# Editing a nanobody against a TfoX N-terminal domain-containing protein

The target, a TfoX N-terminal domain-containing protein from Actinomycetospora (possibly a single domain of it): MGAEESFEALATEQLAVPGVTRRSMFGRDTLLVDGHPYAFRDGERVTLKHPAAGELVAAGRGVVPVMGSRAMRGWVAVPLGSSSLSGLAELAAAARGHLAS

The starting binder, a nanobody of 116 residues: EVQLVESGGGLVQAGGSLRLSCAASGSTFDDFMAGWYRQAPGKQRVVVASIFLGDMTDYSNSVKGRFTISRDNAKNTVYLQMNSLKPEDTAVYYCWLDGEDGSDYWGQGTQVTVSS

Structure prediction before any mutation:
């Protein structure tokens, strides 16, 4: 499954959750919960705010995303095409739980 | 420890302008993700403006064209210039910063009141 198809499947699943919206931010396809962004499509990866981002990176499950010269610690970039939808959805749900109140 | 201090709020007549400031203290940031949120009485806090690395900005439709977010990395400060203010802009305004440790940081809030 290609990266575009993988992100579309994830977005469809996430939009079924109350409070989740989708819009373009900074030219990137973005999922938000109660107005707060928690997932960005970044080419072949999805960049997710995650409470265990450091552990996921250390375990080889993703990489620290970089924007300009700055590493975005607290976020993890996970490959779309090689990840299962259920795995991506679980990571995205954890991101939402971290941000939502 | 990262701490955020907002300033610049107050009472202003409709059509007027205010400039909010948010100074961060703690570790030095070259580029950081920050935003301004607002909370009107009885409503949820919602994003109004965001700024990311490389001066990439995004605005809610309700403020686009009237509000401008900017930053000064040397002063470790993010600003919100609010022009053409309307009574519906009345809210407590919070700055938000995405921390390197994975935590979100919020300021104490500054009240903006726009009279008709």
């Amino acid at each position: 499954m290609g990266a575009e198809e993988s992100f579309e499947a994830l977005a469809t699943e996430q939009l079924a959750v109350p409070g989740v919206t989708r819009r373009s931010m900074f030219g990137r396809d973005t999922l938000l919960v109660d107005g707060h962004p928690y997932a960005f499509r970044d080419g072949e990866r999805v960049t997710l705010k995650h409470p265990a981002a450091g552990e996921l990176v250390a375990a080889g499950r993703g990489v620290v995303p970089v924007m300009g010269s700055r590493a975005m610690r607290g976020w993890v970039a996970v490959p779309l095409g090689s990840s299962s939808l259920s795995g991506l959805a679980e990571l995205a749900a954890a991101a939402r739980g971290h941000l939502a109140s | 420890e990262v701490q955020l201090v907002e300033s610049g709020g107050g009472l202003v007549q409709a059509g007027g302008s205010l400039r909010l400031s948010c100074a961060a203290s703690g570790s030095t940031f070259d580029d950081f993700m920050a935003g301004w949120y607002r909370q009107a009485p009885g409503k949820q806090r919602v994003v109004v403006a965001s700024i990311f690395l490389g001066d990439m900005t995004d605005y809610s439709n309700s403020v686009k064209g009237r509000f401008t977010i900017s930053r000064d990395n040397a002063k470790n400060t993010v600003y919100l210039q609010m022009n053409s203010l309307k009574p519906e802009d009345t809210a407590v305004y919070y700055c938000w910063l995405d921390g390197e440790d994975g935590s979100d940081y919020w300021g104490q809030g500054t009240q903006v009141t726009v009279s008709s």

The target's site includes a hydrophobic patch around M25, F26 and M67, a loop bearing R70 and R73, and a region around H36, K49 and H98. The binder's CDR2 initially faces the patch, and its CDR3 faces K49 and its surroundings. Numbering is sequential along each chain, rather than by an antibody scheme.

Every structure and binding effect described here is computed, not measured. Each round edits the baseline, the best design so far, and is compared with it.

## Round 1: F32M

The model predicts unaltered binding for F32M. In CDR1, F32 has no steady contact with the target, and methionine only grazes target R73. The exchange seems to matter little at this edge of the interface, and the baseline stands.

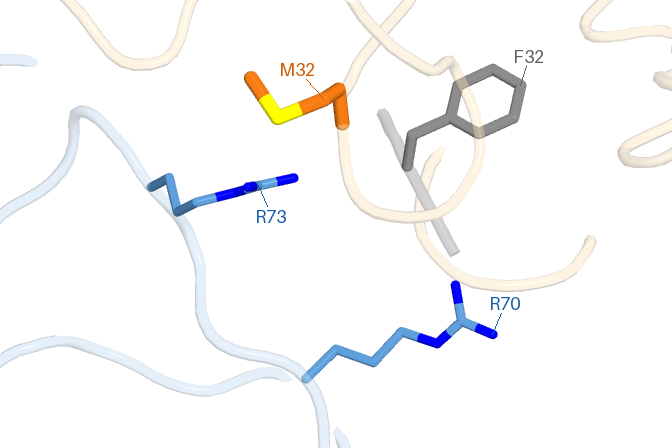
F32M near target R70 and R73, with the old side chain gray, the new one orange and target residues blue, as in all close-ups. Throughout, dashed lines are the polar contacts of just the one model drawn; the text counts only contacts that most of the models share.

## Round 2: L53F

The binder is changed by L53F, with no net effect on predicted binding. Leucine in CDR2 lies against target M67 and R70, whereas phenylalanine keeps only M67. The larger ring finds no new partner, and the edit is not retained.

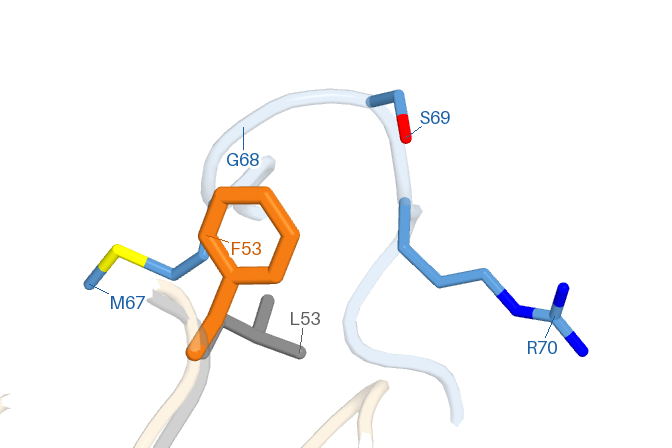
L53F beside target M67, G68, S69 and R70.

## Round 3: F29L and D58T

F29L and D58T together render the binder less potent in the prediction. F29 in CDR1 has no steady target contact, while D58 in CDR2 forms a salt bridge with target R23 and rests against M25 and F26. The variant cannot be placed reliably on the target. Threonine lacks the charge for that bridge, a plausible cause, but F29L might also disturb its loop. Both edits are dropped.

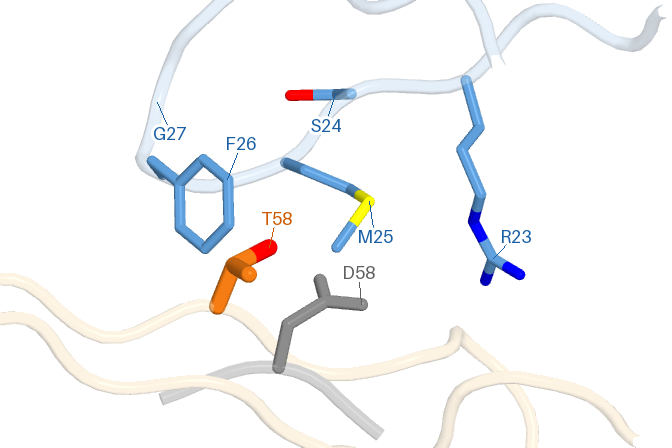
D58T with target R23, M25 and F26.

## Round 4: D98R and E100F

For D98R with E100F, the model gives impaired binding. In CDR3, D98 pairs with target K49 and hydrogen-bonds to W75, and E100 pairs with target R73. The variant has no trustworthy bound structure. Removing two acids and adding a positive charge probably suits this basic surface poorly, though the edits cannot be judged separately. The baseline stands.

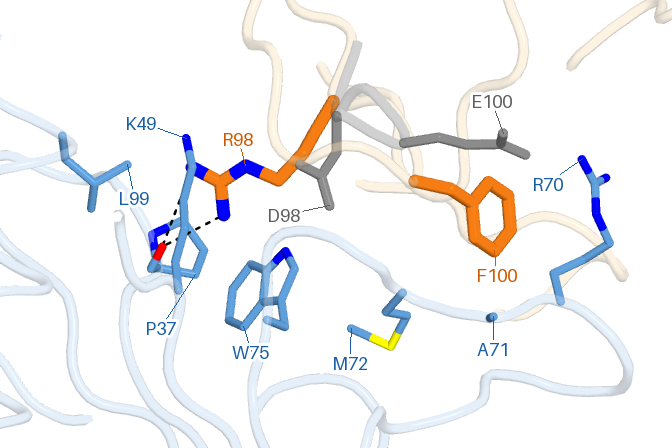
D98R and E100F near target K49, R70, M72 and W75.

## Round 5: F52I

With F52I, predicted binding is about the same. Isoleucine touches target F26 and M67, just as phenylalanine does. On this baseline, a branched aliphatic side chain appears to serve the patch adequately, but it offers no advantage and F52 stays.

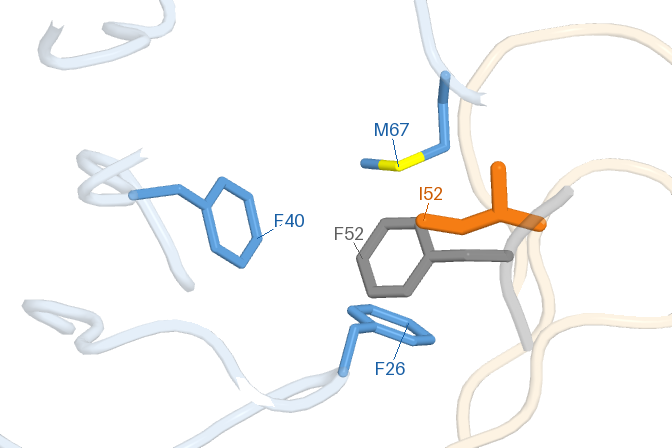
F52I with target F26, F40 and M67.

## Round 6: D104L

D104L makes the binder more potent in the model. This CDR3 position trades a salt bridge with target K49 for contact with target H36. Binder V47 also meets H36, binder F32 settles against target R73, and binder S103 gains a backbone hydrogen bond to target H98, while D98 loses its bond to target W75. Nonpolar contact with the histidine ring may be worth more than a second acid near K49. The variant becomes the baseline.

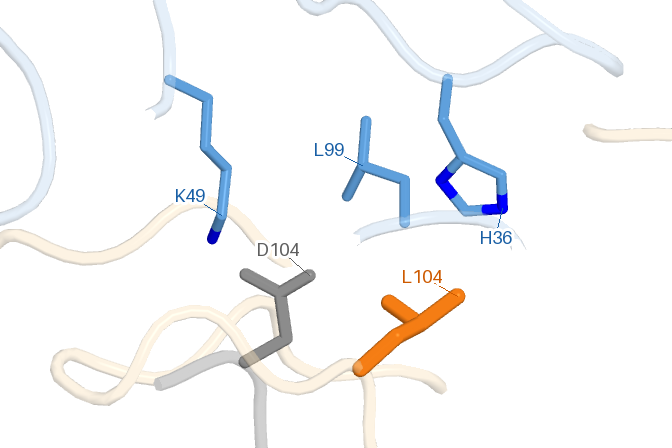
D104L among target H36, K49 and L99.

## Round 7: G54D

The model returns improved binding for G54D. Glycine in CDR2 only brushes target R70, and aspartate makes light contact with target M67, S69 and R70. Binder M33 gains contact with target F26, and a close approach between binder R71 and target R70 disappears. The direct contacts are slim, so the gain may reflect relief of repulsion between those arginines. G54D is carried forward.

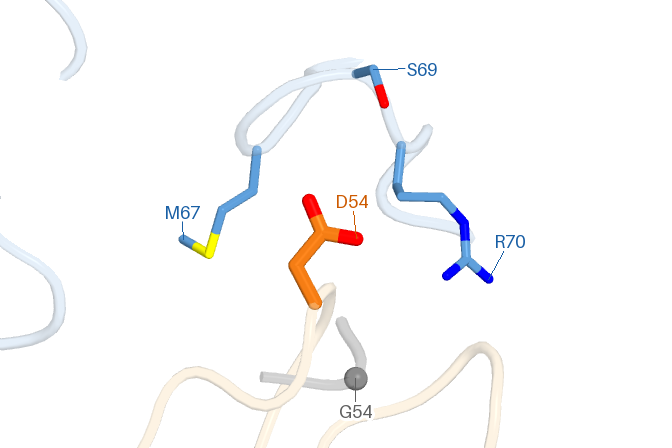
G54D beside target M67, S69 and R70.

## Round 8: G102M

The binder is changed by G102M, and a large impairment of binding is predicted. Methionine keeps the glycine's backbone hydrogen bond to target H98 and adds side-chain contact with K49, H50, P51 and H98. Elsewhere, binder D30 loses a salt bridge with target R70, and binder V47 leaves target H36. The local gain may come at the cost of shifting the binder. The edit is discarded.

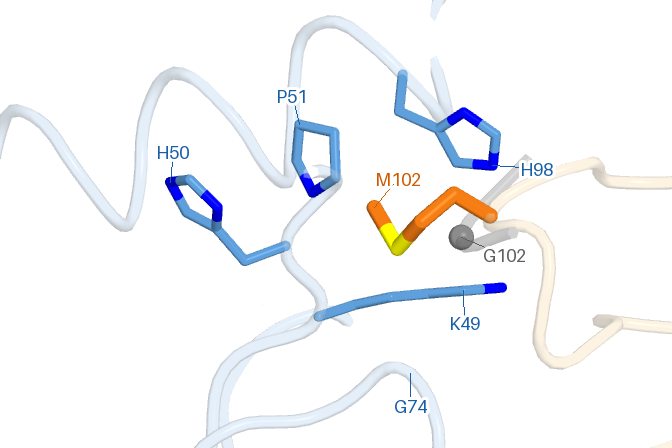
G102M with target K49, H50, P51 and H98.

## Round 9: M56S

M56S renders the binder much less potent in the prediction. Methionine in CDR2 spans target F26 and M67, but serine reaches only F26. Binder D30 and D31 lose salt bridges with target R70, F32 leaves target R73, and binder R71 again crowds target R70. New contacts from binder M33 and D98 to target W75 do not compensate. A long nonpolar side chain here probably helps seat the whole interface, and M56 stays.

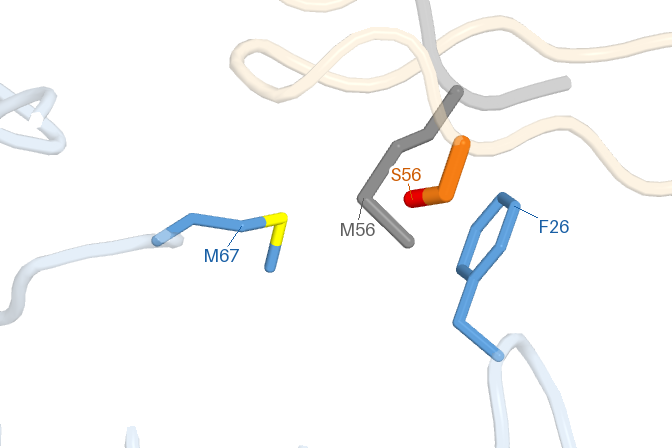
M56S facing target F26 and M67.

## Round 10: L53E

Modelled binding is essentially unaltered by L53E. Leucine now lies against target R70 and M72. Glutamate instead forms a salt bridge with R70 and hydrogen bonds to S69 and the loop backbone. Binder Y37 gains a hydrogen bond to target H36, but binder F52 leaves target F26, M33 leaves target P37, and G99 loses its backbone bond to target K49. Gains and losses seem to cancel, and the baseline stands.

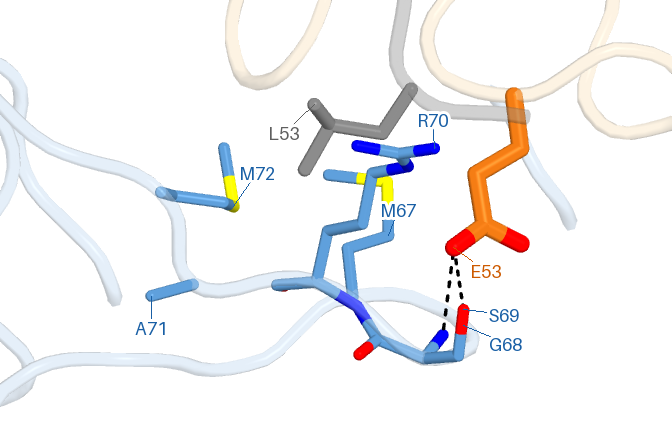
L53E along the target loop from M67 to M72.

## Round 11: S103H

The edit S103H brings a predicted enhancement of binding. Serine in CDR3 hydrogen-bonds to target H98, while histidine only skims target H98 and S101. Its own contacts therefore do not explain the gain. Binder D98 acquires a backbone hydrogen bond to target K49, suggesting that the loop may sit better. S103H joins the baseline.

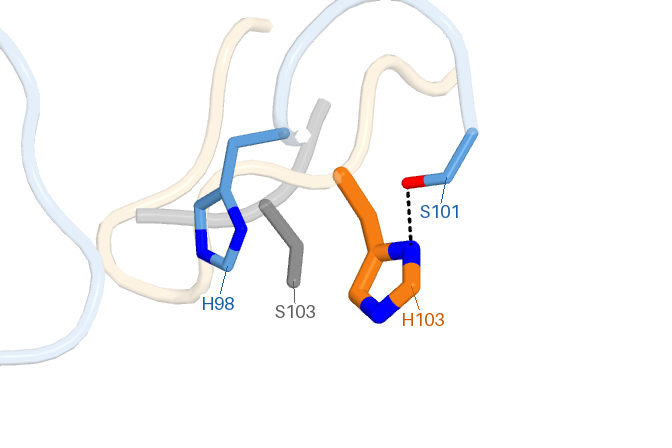
S103H near target H98 and S101.

## Round 12: G102F

G102F makes the binder more potent in the model. Glycine is by now only loosely in touch with target K49, H98 and L99, whereas phenylalanine nestles against K49, H50, P51 and H98. Binder D98 also closes on target H98, though F32 and E100 lose close contact with target R73.

Methionine reaches the same residues in round 8 and fares badly, so filling the space is not enough. A flat ring may better suit the histidines and proline, or the intervening S103H may matter. G102F is retained.

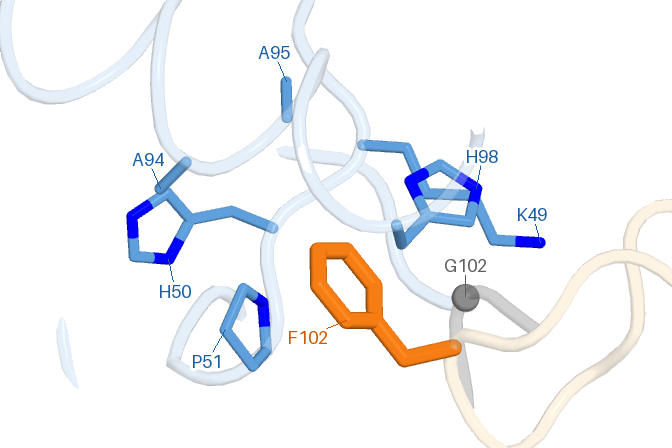
G102F with target K49, H50, P51 and H98.

## Round 13: D98E

The model gives severely impaired binding for D98E. Aspartate forms a salt bridge and a backbone hydrogen bond with target K49, and also hydrogen-bonds to target H98. With glutamate, no dependable bound arrangement emerges. Because the charge is unchanged, the extra methylene probably misplaces the carboxylate in a tight space. D98 stays.

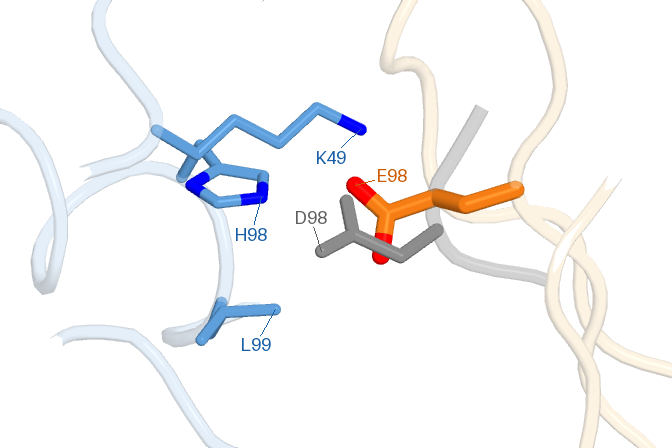
D98E, with the variant laid onto the earlier design's pose, near target K49, H98 and L99.

## Round 14: L53F and F102G

L53F and F102G are made together, and predicted binding falls sharply. Position 53 moves from target M67, R70 and M72 to M72 and W75. Glycine at 102 gives up the ring's contacts and makes just a backbone hydrogen bond to target H98. Binder D30 loses its bridge to target R70, and M33 shifts from target F26 and F40 to W75. Round 12 suggests that losing the ring contributes, but L53F, neutral earlier, may cost something here too. Neither edit is kept.

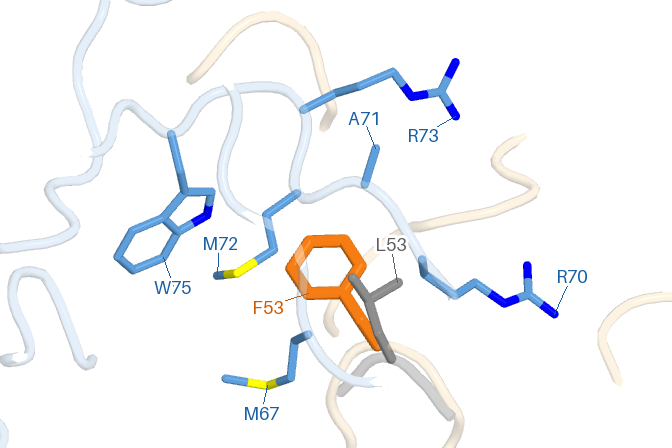
L53F with target M67, R70, M72 and W75.

## Round 15: F52L

F52L renders the binder less potent in the prediction. Leucine keeps target F26 and M67 but misses M72, which phenylalanine now reaches. Binder M56 loses target M67, and V47 loses target G35 and H36, although Y37 gains contact with H36. Isoleucine is tolerated in round 5, when F52 does not touch M72, so the ring's reach may have become more valuable since. F52 stays.

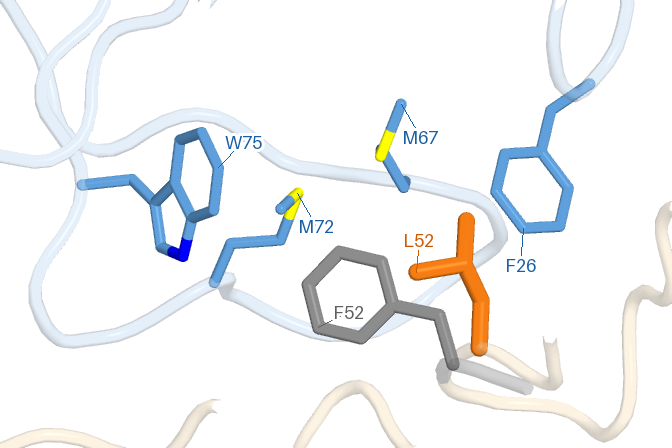
F52L among target F26, M67, M72 and W75.

## Round 16: F32M and L53Q

For F32M with L53Q, the model predicts improved binding. Methionine lies against target R73, which phenylalanine only grazes, while binder D31 loses some contact with that arginine. Glutamine gives up leucine's nonpolar contacts with target M67 and M72, stays against R70, and hydrogen-bonds to the backbone of M67 and R70. An amide plausibly suits this exposed backbone. F32M alone is neutral on the starting design, but neither edit is isolated on this one, so the credit goes to the pair. Both are kept.

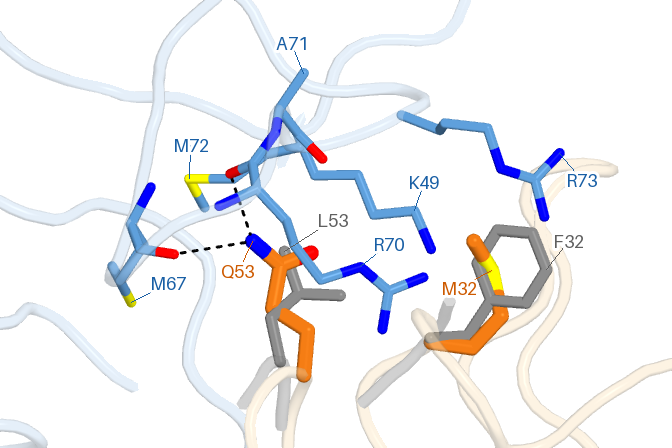
F32M and L53Q with target M67, R70, M72 and R73.

## The final design

The best design overall carries F32M, L53Q, G54D, G102F, S103H and D104L. It is predicted to bind far better than the start, with a confidently modelled interface.

Its sequence: EVQLVESGGGLVQAGGSLRLSCAASGSTFDDMMAGWYRQAPGKQRVVVASIFQDDMTDYSNSVKGRFTISRDNAKNTVYLQMNSLKPEDTAVYYCWLDGEDFHLYWGQGTQVTVSS

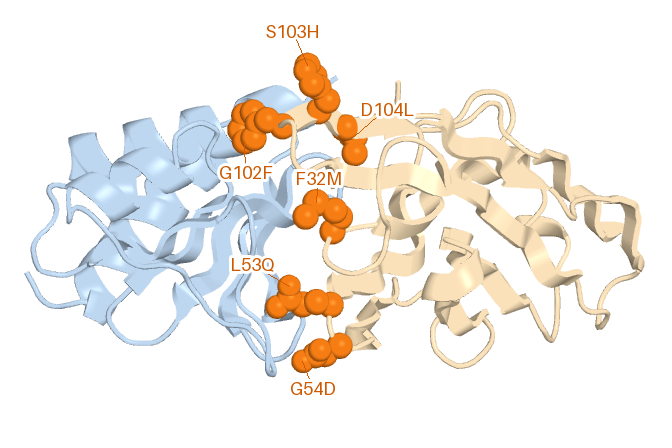
The final complex, with the target pale blue, the binder pale orange and side chains that differ from the start as orange spheres.

## What this target wants from a binder

The predictions favor substantial nonpolar side chains over the target's F26 and M67, supplied by binder F52 and M56, with M33 alongside on F26. In CDR3 they favor an aromatic ring at 102 against target K49, H50, P51 and H98, and leucine at 104 against target H36 and L99. Histidine at 103 is also favored, for less evident reasons.

Acids meet the target's basic residues: binder D30 pairs with R70, D31 and E100 with R73, D58 with R23, and D98 with K49. Of these, only D98 is tested alone, and it appears to need aspartate's exact length. Along the target's M67 to R70 loop, the best design places hydrogen-bonding groups, glutamine at 53 and aspartate at 54, while its methionine at 32 rests on target R73.

The predictions argue against serine at 56, glutamate at 98, methionine at 102 and leucine at 52, and, less certainly, against removing the acids at 58 and 100. They do not reward extra contacts or salt bridges as such, and they tend to favor edits that fit locally while leaving the rest of the interface well seated.